The binder covers a largely helical face of a response regulator transcription factor from Mucilaginibacter, where a hydrophobic patch is bordered by acidic side chains. All structures and binding outcomes here come from computation, and none has been measured.

Target sequence: MAAKILVIEDDKDILDVLEYVLEDAGYDVITAANGSVLVNINAIKPDVILIDEWLGAEKGSQHCKFLKSTTAMRHIPVVMMSAAMDIEHIADECGADAYIKKPFDIDHVTFITGSLLGNTVSNSCLPV

Starting binder, a 63-residue minibinder: QRIRFMFNSPRAREMLEQMPPRQAAKAMYAVKLLRDSDGDPDALKNYPEEERERALRIYREEQ

Here is the predicted structure of the unmutated complex.
């Protein structure tokens, strides 16, 4: 059963690029343009969430903070993506497990995703 | 598949489909950066010369 990646990004070109590279890496990819998809998180059961900070009127960091404050969902690794100069601070403040600065390196996206999934599938990893 | 969603030119699609998938993804993203800048090559100023020239060729096919 392939690991499932949820990508939340309102830029269609970025969604297409991320879906292409992550599907090639062997993942099952689910894409959405905004955070409304999170009402379905229990049905989706993603193993990793990639979320952009700027989602129009929404901030991805607010969604990340919500996920990490919810006992049932805080175990899901979250990667913040942004062009913001302070993305490291944003990611730290919202509890994200990693961050990717735009413009990004395709190899870095697959490396970060794979590293977080290694922690997710190992019995010796991650506090709840 | 994703190439066909992002690119309309058959020639651009062929150029991307002939690359290894990782290289194609890099080219797709570089073209996206060119699209955002209305074709300004400085959008790719930090890219290796070969990758920049490849992305510009694909971008021009879509024009």
């Amino acid at each position: 059963m392939a690991a499932k990646i949820l990508v939340i990004e309102d830029d269609k070109d970025i969604l297409d690029v991320l879906e292409y590279v992550l599907e090639d890496a062997g993942y099952d990819v689910i894409t959405a343009a905004n955070g409304s998809v999170l009402v379905n998180i229990n049905a989706i059961k993603p193993d990793v969430i990639l979320i952009d900070e700027w989602l129009g009127a929404e901030k991805g960091s607010q969604h990340c903070k919500f996920l990490k404050s919810t006992t049932a969902m805080r175990h899901i690794p979250v990667v913040m993506m942004s062009a913001a100069m302070d993305i490291e601070h944003i990611a730290d403040e919202c509890g994200a497990d990693a961050y990717i600065k735009k413009p990004f390196d395709i190899d870095h996206v697959t490396f970060i995703t794979g590293s977080l999934l290694g922690n997710t599938v190992s019995n010796s990893c991650l506090p709840v | 598949q994703r190439i066909r969603f992002m690119f309309n030119s058959p020639r651009a699609r062929e150029m991307l489909e002939q690359m290894p998938p990782r290289q194609a993804a890099k080219a797709m993203y570089a073209v996206k950066l060119l699209r955002d800048s209305d074709g300004d090559p400085d959008a790719l100023k930090n890219y290796p010369e070969e990758e920049r020239e490849r992305a510009l060729r694909i971008y021009r096919e879509e024009q």

The binder's second helix lies across target Val17, Tyr20, Val21 and Ile106 and reaches the loop holding Pro103 and Phe104. Its N-terminal loop runs alongside target Asp13, Asp16, Glu19 and Tyr20.

## Mutant 1: position 22

This mutant has threonine in place of binder Arg22, a second-helix residue that forms a salt bridge with target Asp107. The mutation likely makes the binder neither tighter nor looser than the starting design, which is retained. Threonine only grazes target Asp24 and Asp107. The bridge seems dispensable, perhaps because binder Lys26 also pairs with Asp107.

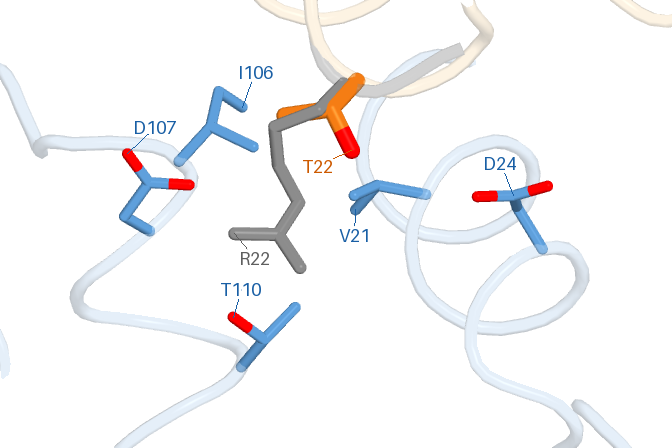
Threonine (orange) in place of binder Arg22 (gray), with target residues in blue, including Asp24 and Asp107. In every panel, a dashed line is a polar contact in that particular model; only those that persist from model to model count as bonds in the text.

## Mutant 2: positions 21 and 29

Tyrosine goes in place of binder Pro21, which touches target Asp24, and methionine in place of binder Tyr29, which rests against target Val17, Pro103 and Phe104 and hydrogen-bonds to the Phe104 backbone. Once both mutations are made, the binder is predicted to grip more loosely, so neither is kept.

The new tyrosine touches target Tyr20 and Asp24. Methionine reaches target Ile14, Pro103 and Phe104 but gives up Val17 and the hydrogen bond, while the binder's N-terminal contacts shift. Losing that bond is a plausible cost, though either mutation could be responsible.

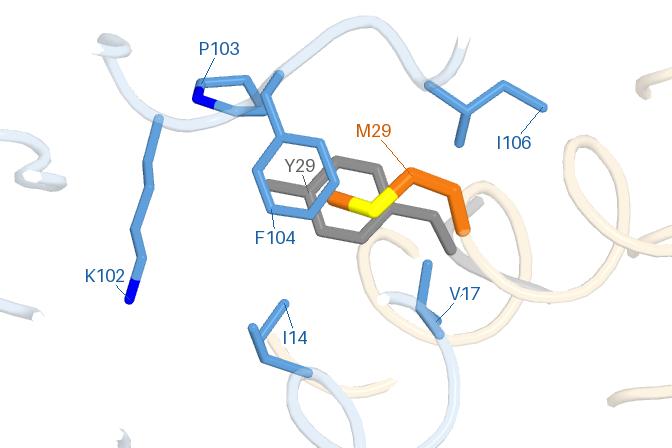
Methionine in place of binder Tyr29, near target Ile14, Val17, Pro103 and Phe104.

## Mutant 3: position 5

Arginine goes in place of binder Phe5, a loop residue that just brushes target Asp16. Computed affinity increases, and this becomes the best design so far. Arginine lies against target Asp16 and forms salt bridges with it and Glu19. A positive side chain probably suits this acidic border better than a nonpolar ring.

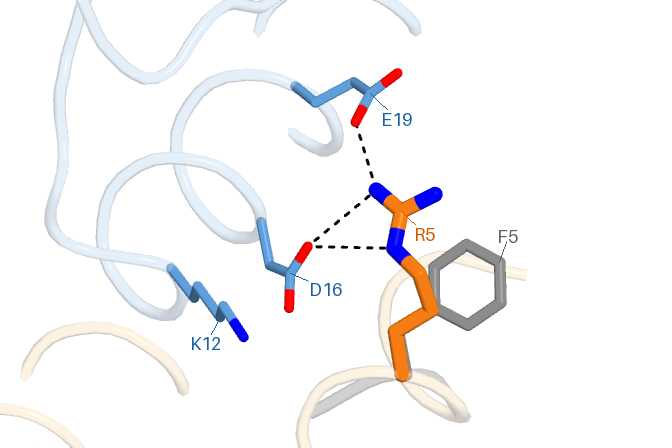
Arginine in place of binder Phe5, near target Lys12, Asp16 and Glu19.

## Mutant 4: position 3

Phenylalanine goes in place of binder Ile3, which leans on target Tyr20 from the loop. With it installed, the design is expected to be a superior binder, and the mutation is carried forward. Phenylalanine has the same partner, while binder Arg2 stops resting against target Glu19. An aromatic ring may cover the tyrosine better than a branched aliphatic chain.

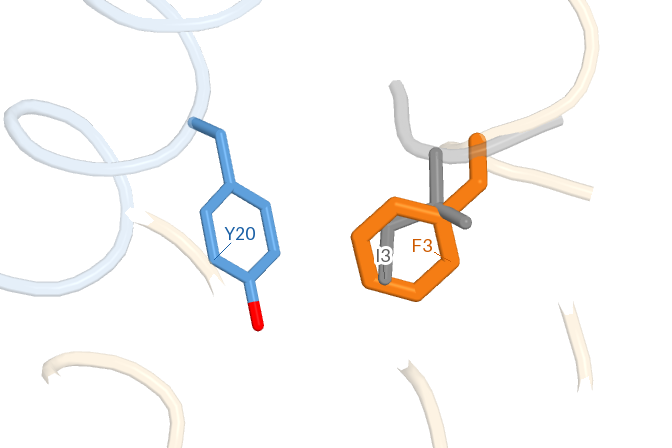
Phenylalanine in place of binder Ile3, beside target Tyr20.

## Mutant 5: positions 2 and 25

Histidine goes in place of binder Arg2, which touches target Tyr20, and valine in place of binder Ala25, which nestles against target Tyr20, Val21 and Ile106. As a result, predicted affinity drops sharply, and both are discarded.

The new residues keep those partners, but binder Met6, Pro21 and Ala24 lose contact with target Val17, Asp24 and Tyr20, respectively. Valine, branched close to the backbone, may unsettle the helix's fit, although its effect cannot be separated from the histidine's.

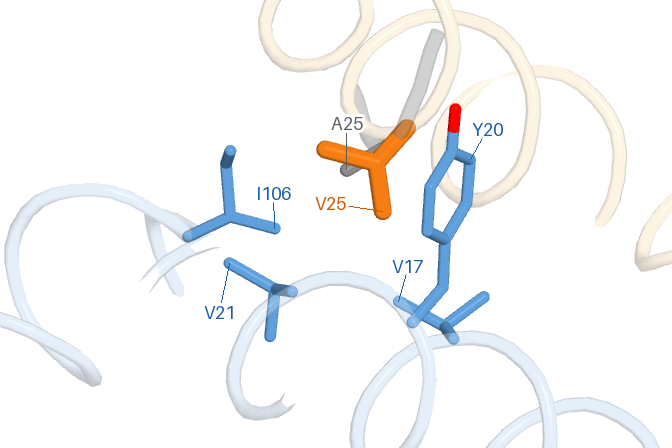
Valine in place of binder Ala25, among target Val17, Tyr20, Val21 and Ile106.

## Mutant 6: positions 8 and 44

Proline goes in place of binder Asn8 and isoleucine in place of binder Leu44, both loop residues without lasting target contact. The computed effect on binding is favorable, and both join the best design so far.

Neither new residue engages the target. However, binder Arg5 now lies against target Lys12, hydrogen-bonds to its backbone and trades its Glu19 salt bridge for one with Asp13, which binder Arg35 releases. Proline might stiffen the loop helpfully, but neither mutation is tested alone.

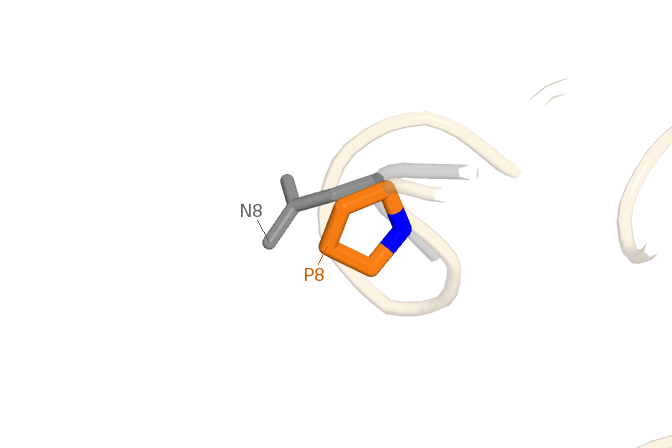
Proline in place of binder Asn8, with no target residue close enough to draw.

## Mutant 7: position 59

Phenylalanine goes in place of binder Tyr59, in the third helix and off the interface. Modelled binding is neither tighter nor looser than in the best design so far, so tyrosine stays. The new ring also makes no stable target contact, suggesting that the hydroxyl matters little to binding.

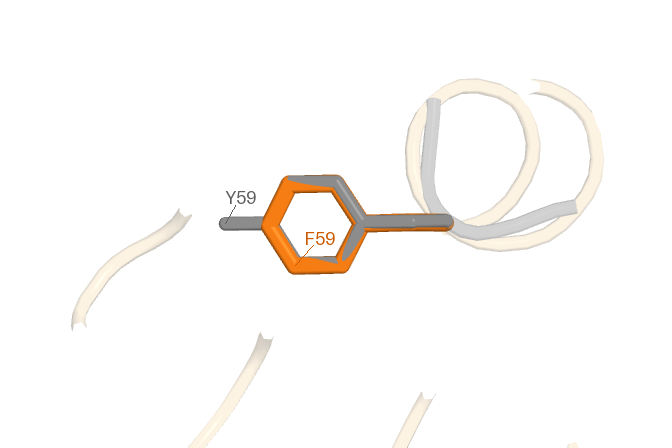
Phenylalanine in place of binder Tyr59, with no target residue nearby.

## Mutant 8: position 6

Glutamine goes in place of binder Met6, a loop residue resting on target Asp13 and Val17. The binder is then predicted to hold the target more loosely, and methionine stays. Glutamine hydrogen-bonds to target Asp16 and the Asp13 backbone but leaves Val17, and binder Ala25 loses target Tyr20 and Ile106. The polar bonds apparently fail to repay the lost hydrophobic contact.

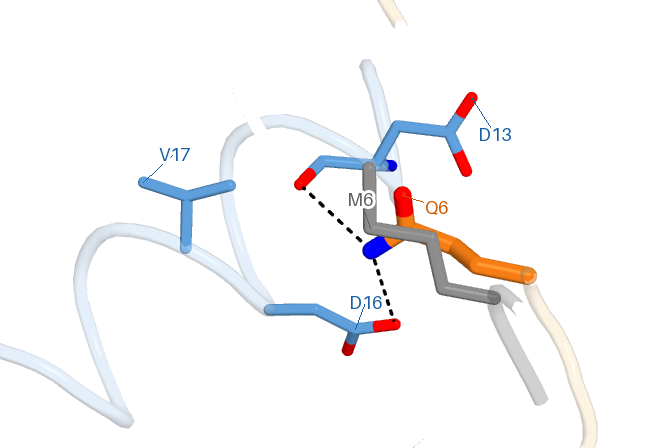
Glutamine in place of binder Met6, near target Asp13, Asp16 and Val17.

## Mutant 9: position 46

Aspartate goes in place of binder Asn46, a loop residue with no regular target partner. Predicted affinity is maintained, and the mutation is not adopted. Aspartate finds no partner either, so its charge is probably too remote to matter.

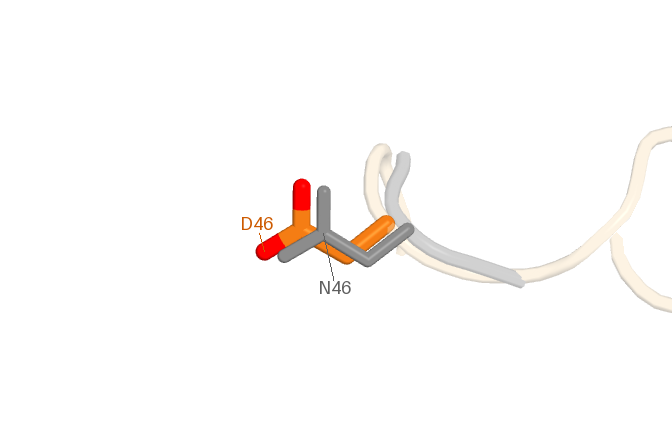
Aspartate in place of binder Asn46, with no target residue nearby.

## Mutant 10: position 22

Isoleucine goes in place of binder Arg22, the salt-bridge partner of target Asp107. The model gives an equivalent binder, and arginine remains. Isoleucine exchanges the bridge for hydrophobic contact with target Ile106. Together with the threonine mutant, this suggests a position tolerant of quite different side chains.

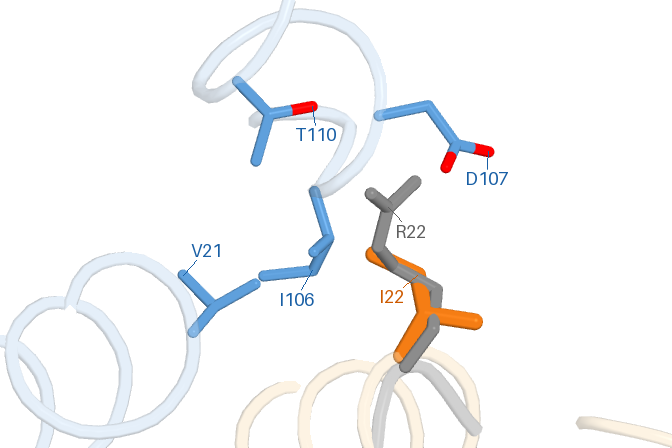
Isoleucine in place of binder Arg22, near target Ile106 and Asp107.

## Mutant 11: position 4

Histidine goes in place of binder Arg4, which has no persistent target contact. Computed affinity holds, and the best design so far is unchanged. Histidine gains no partner, while binder Arg5 loses its interactions with target Lys12 and Asp13. Those interactions therefore look optional, and may not explain the gain in mutant 6.

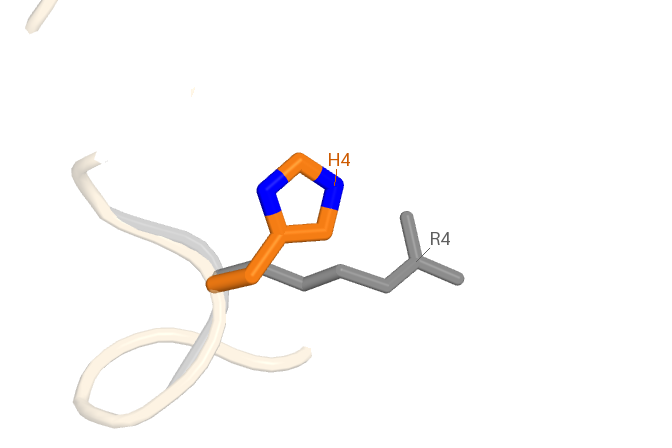
Histidine in place of binder Arg4, with no target residue nearby.

## Mutant 12: position 10

Lysine goes in place of binder Pro10, in the first helix and clear of the target. The predicted effect on binding is neutral, and proline is retained. Lysine forms no lasting contact, so its charge presumably gains little from the target's acidic residues.

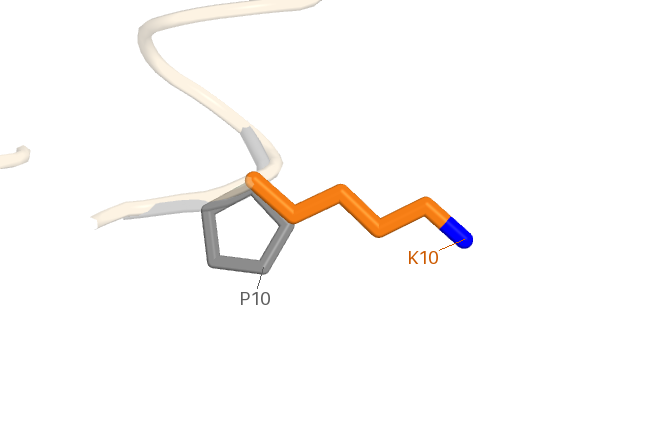
Lysine in place of binder Pro10, with no target residue nearby.

## Mutant 13: position 53

Glutamine goes in place of binder Glu53, a third-helix residue outside the interface. This likely leaves the binder about as tight as before, and is not carried forward. Glutamine also stays off the target. A hydrogen bond appears between binder Arg22 and target Thr110, without apparent benefit.

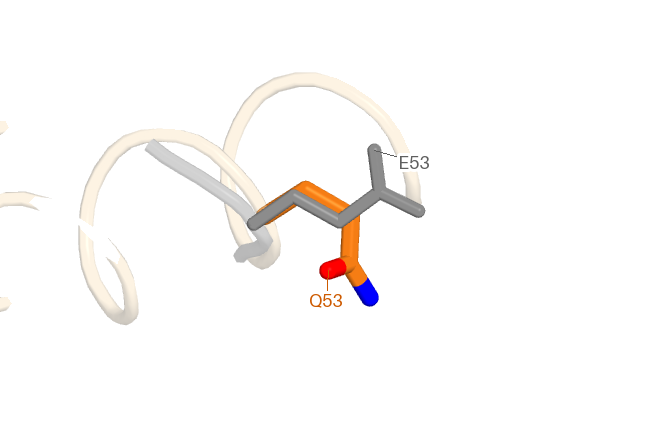
Glutamine in place of binder Glu53, with no target residue nearby.

## Mutant 14: position 9

Lysine goes in place of binder Ser9, a loop residue without sustained target contact. The binder is expected to grip about as tightly as the best design so far, so serine stays. Lysine remains unpaired with the target, and a new contact between binder Met6 and target Asp16 seems to add little.

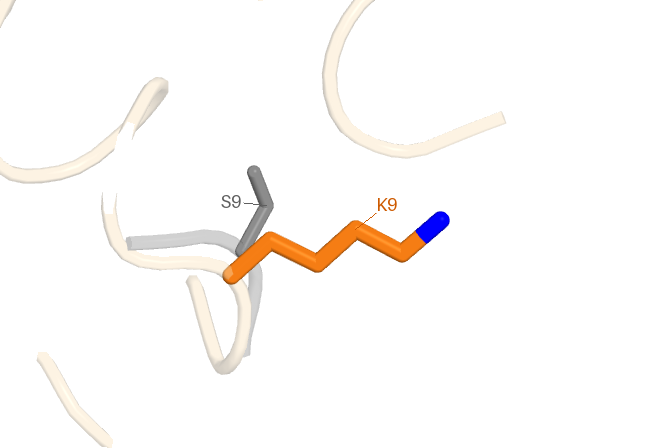
Lysine in place of binder Ser9, with no target residue nearby.

## Mutant 15: position 24

Glutamate goes in place of binder Ala24, which sits against target Tyr20 from the second helix. Predicted affinity decreases, and alanine is kept. Glutamate still touches the tyrosine and adds a hydrogen bond to it, but binder Met6 loses target Val17 and binder Met28 loses target Asp16. A long, negative side chain may disturb the fit on this acid-bordered surface, despite new salt bridges elsewhere.

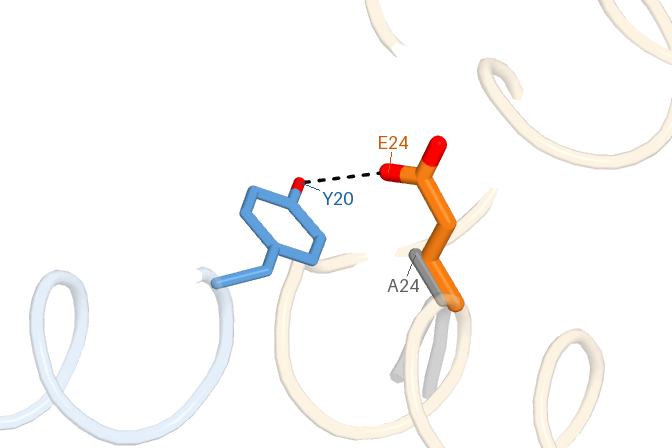
Glutamate in place of binder Ala24, beside target Tyr20.

## Mutant 16: position 25

Aspartate goes in place of binder Ala25, which contacts target Tyr20, Val21 and Ile106. The computed result is an equivalent binder, and alanine remains.

Aspartate keeps target Tyr20 and Val21, loses Ile106 and approaches the like-charged Asp24. Several neighboring hydrophobic contacts also disappear. New salt bridges, from binder Arg2 to target Glu23 and Asp24 and from binder Lys32 to target Asp13, may compensate. Added size alone at this position thus seems unlikely to explain mutant 5.

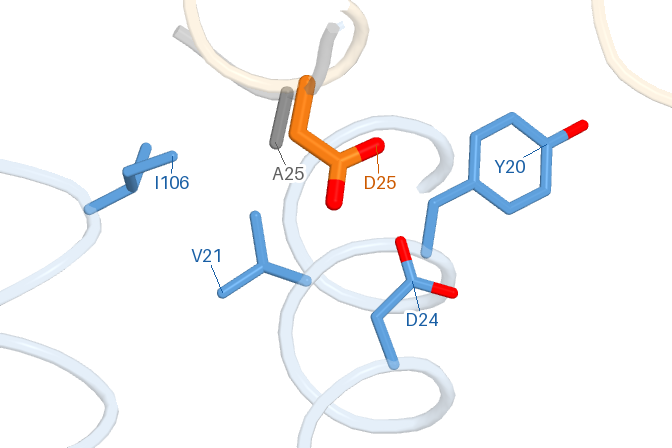
Aspartate in place of binder Ala25, among target Tyr20, Val21, Asp24 and Ile106.

## Mutant 17: positions 6 and 24

Glutamine goes in place of binder Met6, which touches target Asp13 and Val17, and threonine in place of binder Ala24, which touches target Tyr20. Modelled affinity falls, and neither is kept. Threonine preserves the tyrosine contact, while glutamine again hydrogen-bonds to target Asp16 and leaves Val17. Glutamine alone is already predicted to weaken binding, so threonine's own effect is unresolved.

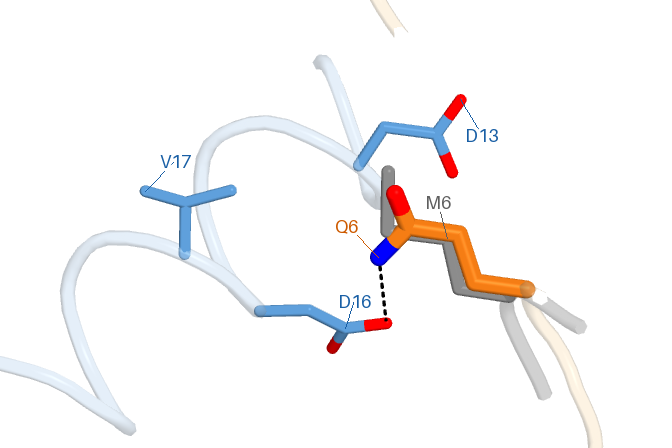
Glutamine in place of binder Met6, near target Asp13, Asp16 and Val17.

## What this target wants

The best design overall is mutant 6, carrying Phe3, Arg5, Pro8 and Ile44. It is predicted to bind far better than the starting design, with a confidently modelled interface.

Final binder: QRFRRMFPSPRAREMLEQMPPRQAAKAMYAVKLLRDSDGDPDAIKNYPEEERERALRIYREEQ

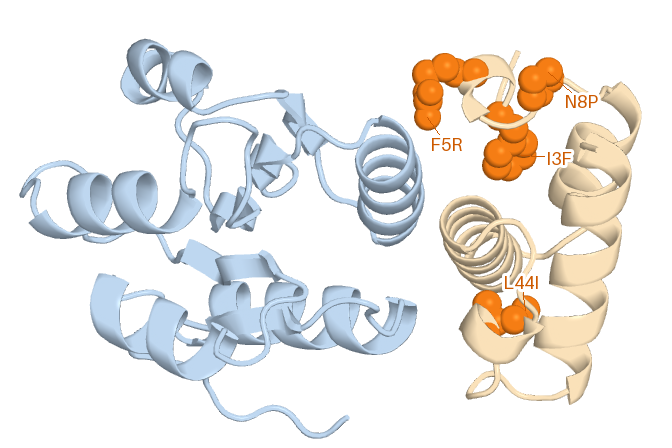
The final complex, with the target pale blue, the binder pale orange and side chains that differ from the start as orange spheres.

In the binder's N-terminal loop, the predictions favor an aromatic ring at position 3 against target Tyr20, a positive side chain at 5 beside target Asp16, and hydrophobic methionine at 6 near target Val17. Binder Pro8 and Ile44 are favored as a pair, for reasons the contacts leave unclear.

On the second helix, binder Ala24, Ala25, Met28 and Tyr29 cover the hydrophobic patch, with Tyr29 also bonding to the backbone of target Phe104. Binder Lys26 and Lys32 pair with target Asp107 and Asp11, though neither is varied. Binder position 22 is permissive, position 25 tolerates aspartate, and single mutations off the interface change little.

The predictions argue against glutamine at binder position 6, glutamate at 24, tyrosine at 21 combined with methionine at 29, and especially histidine at 2 combined with valine at 25. They favor preserving the close hydrophobic fit over adding hydrogen bonds at its expense.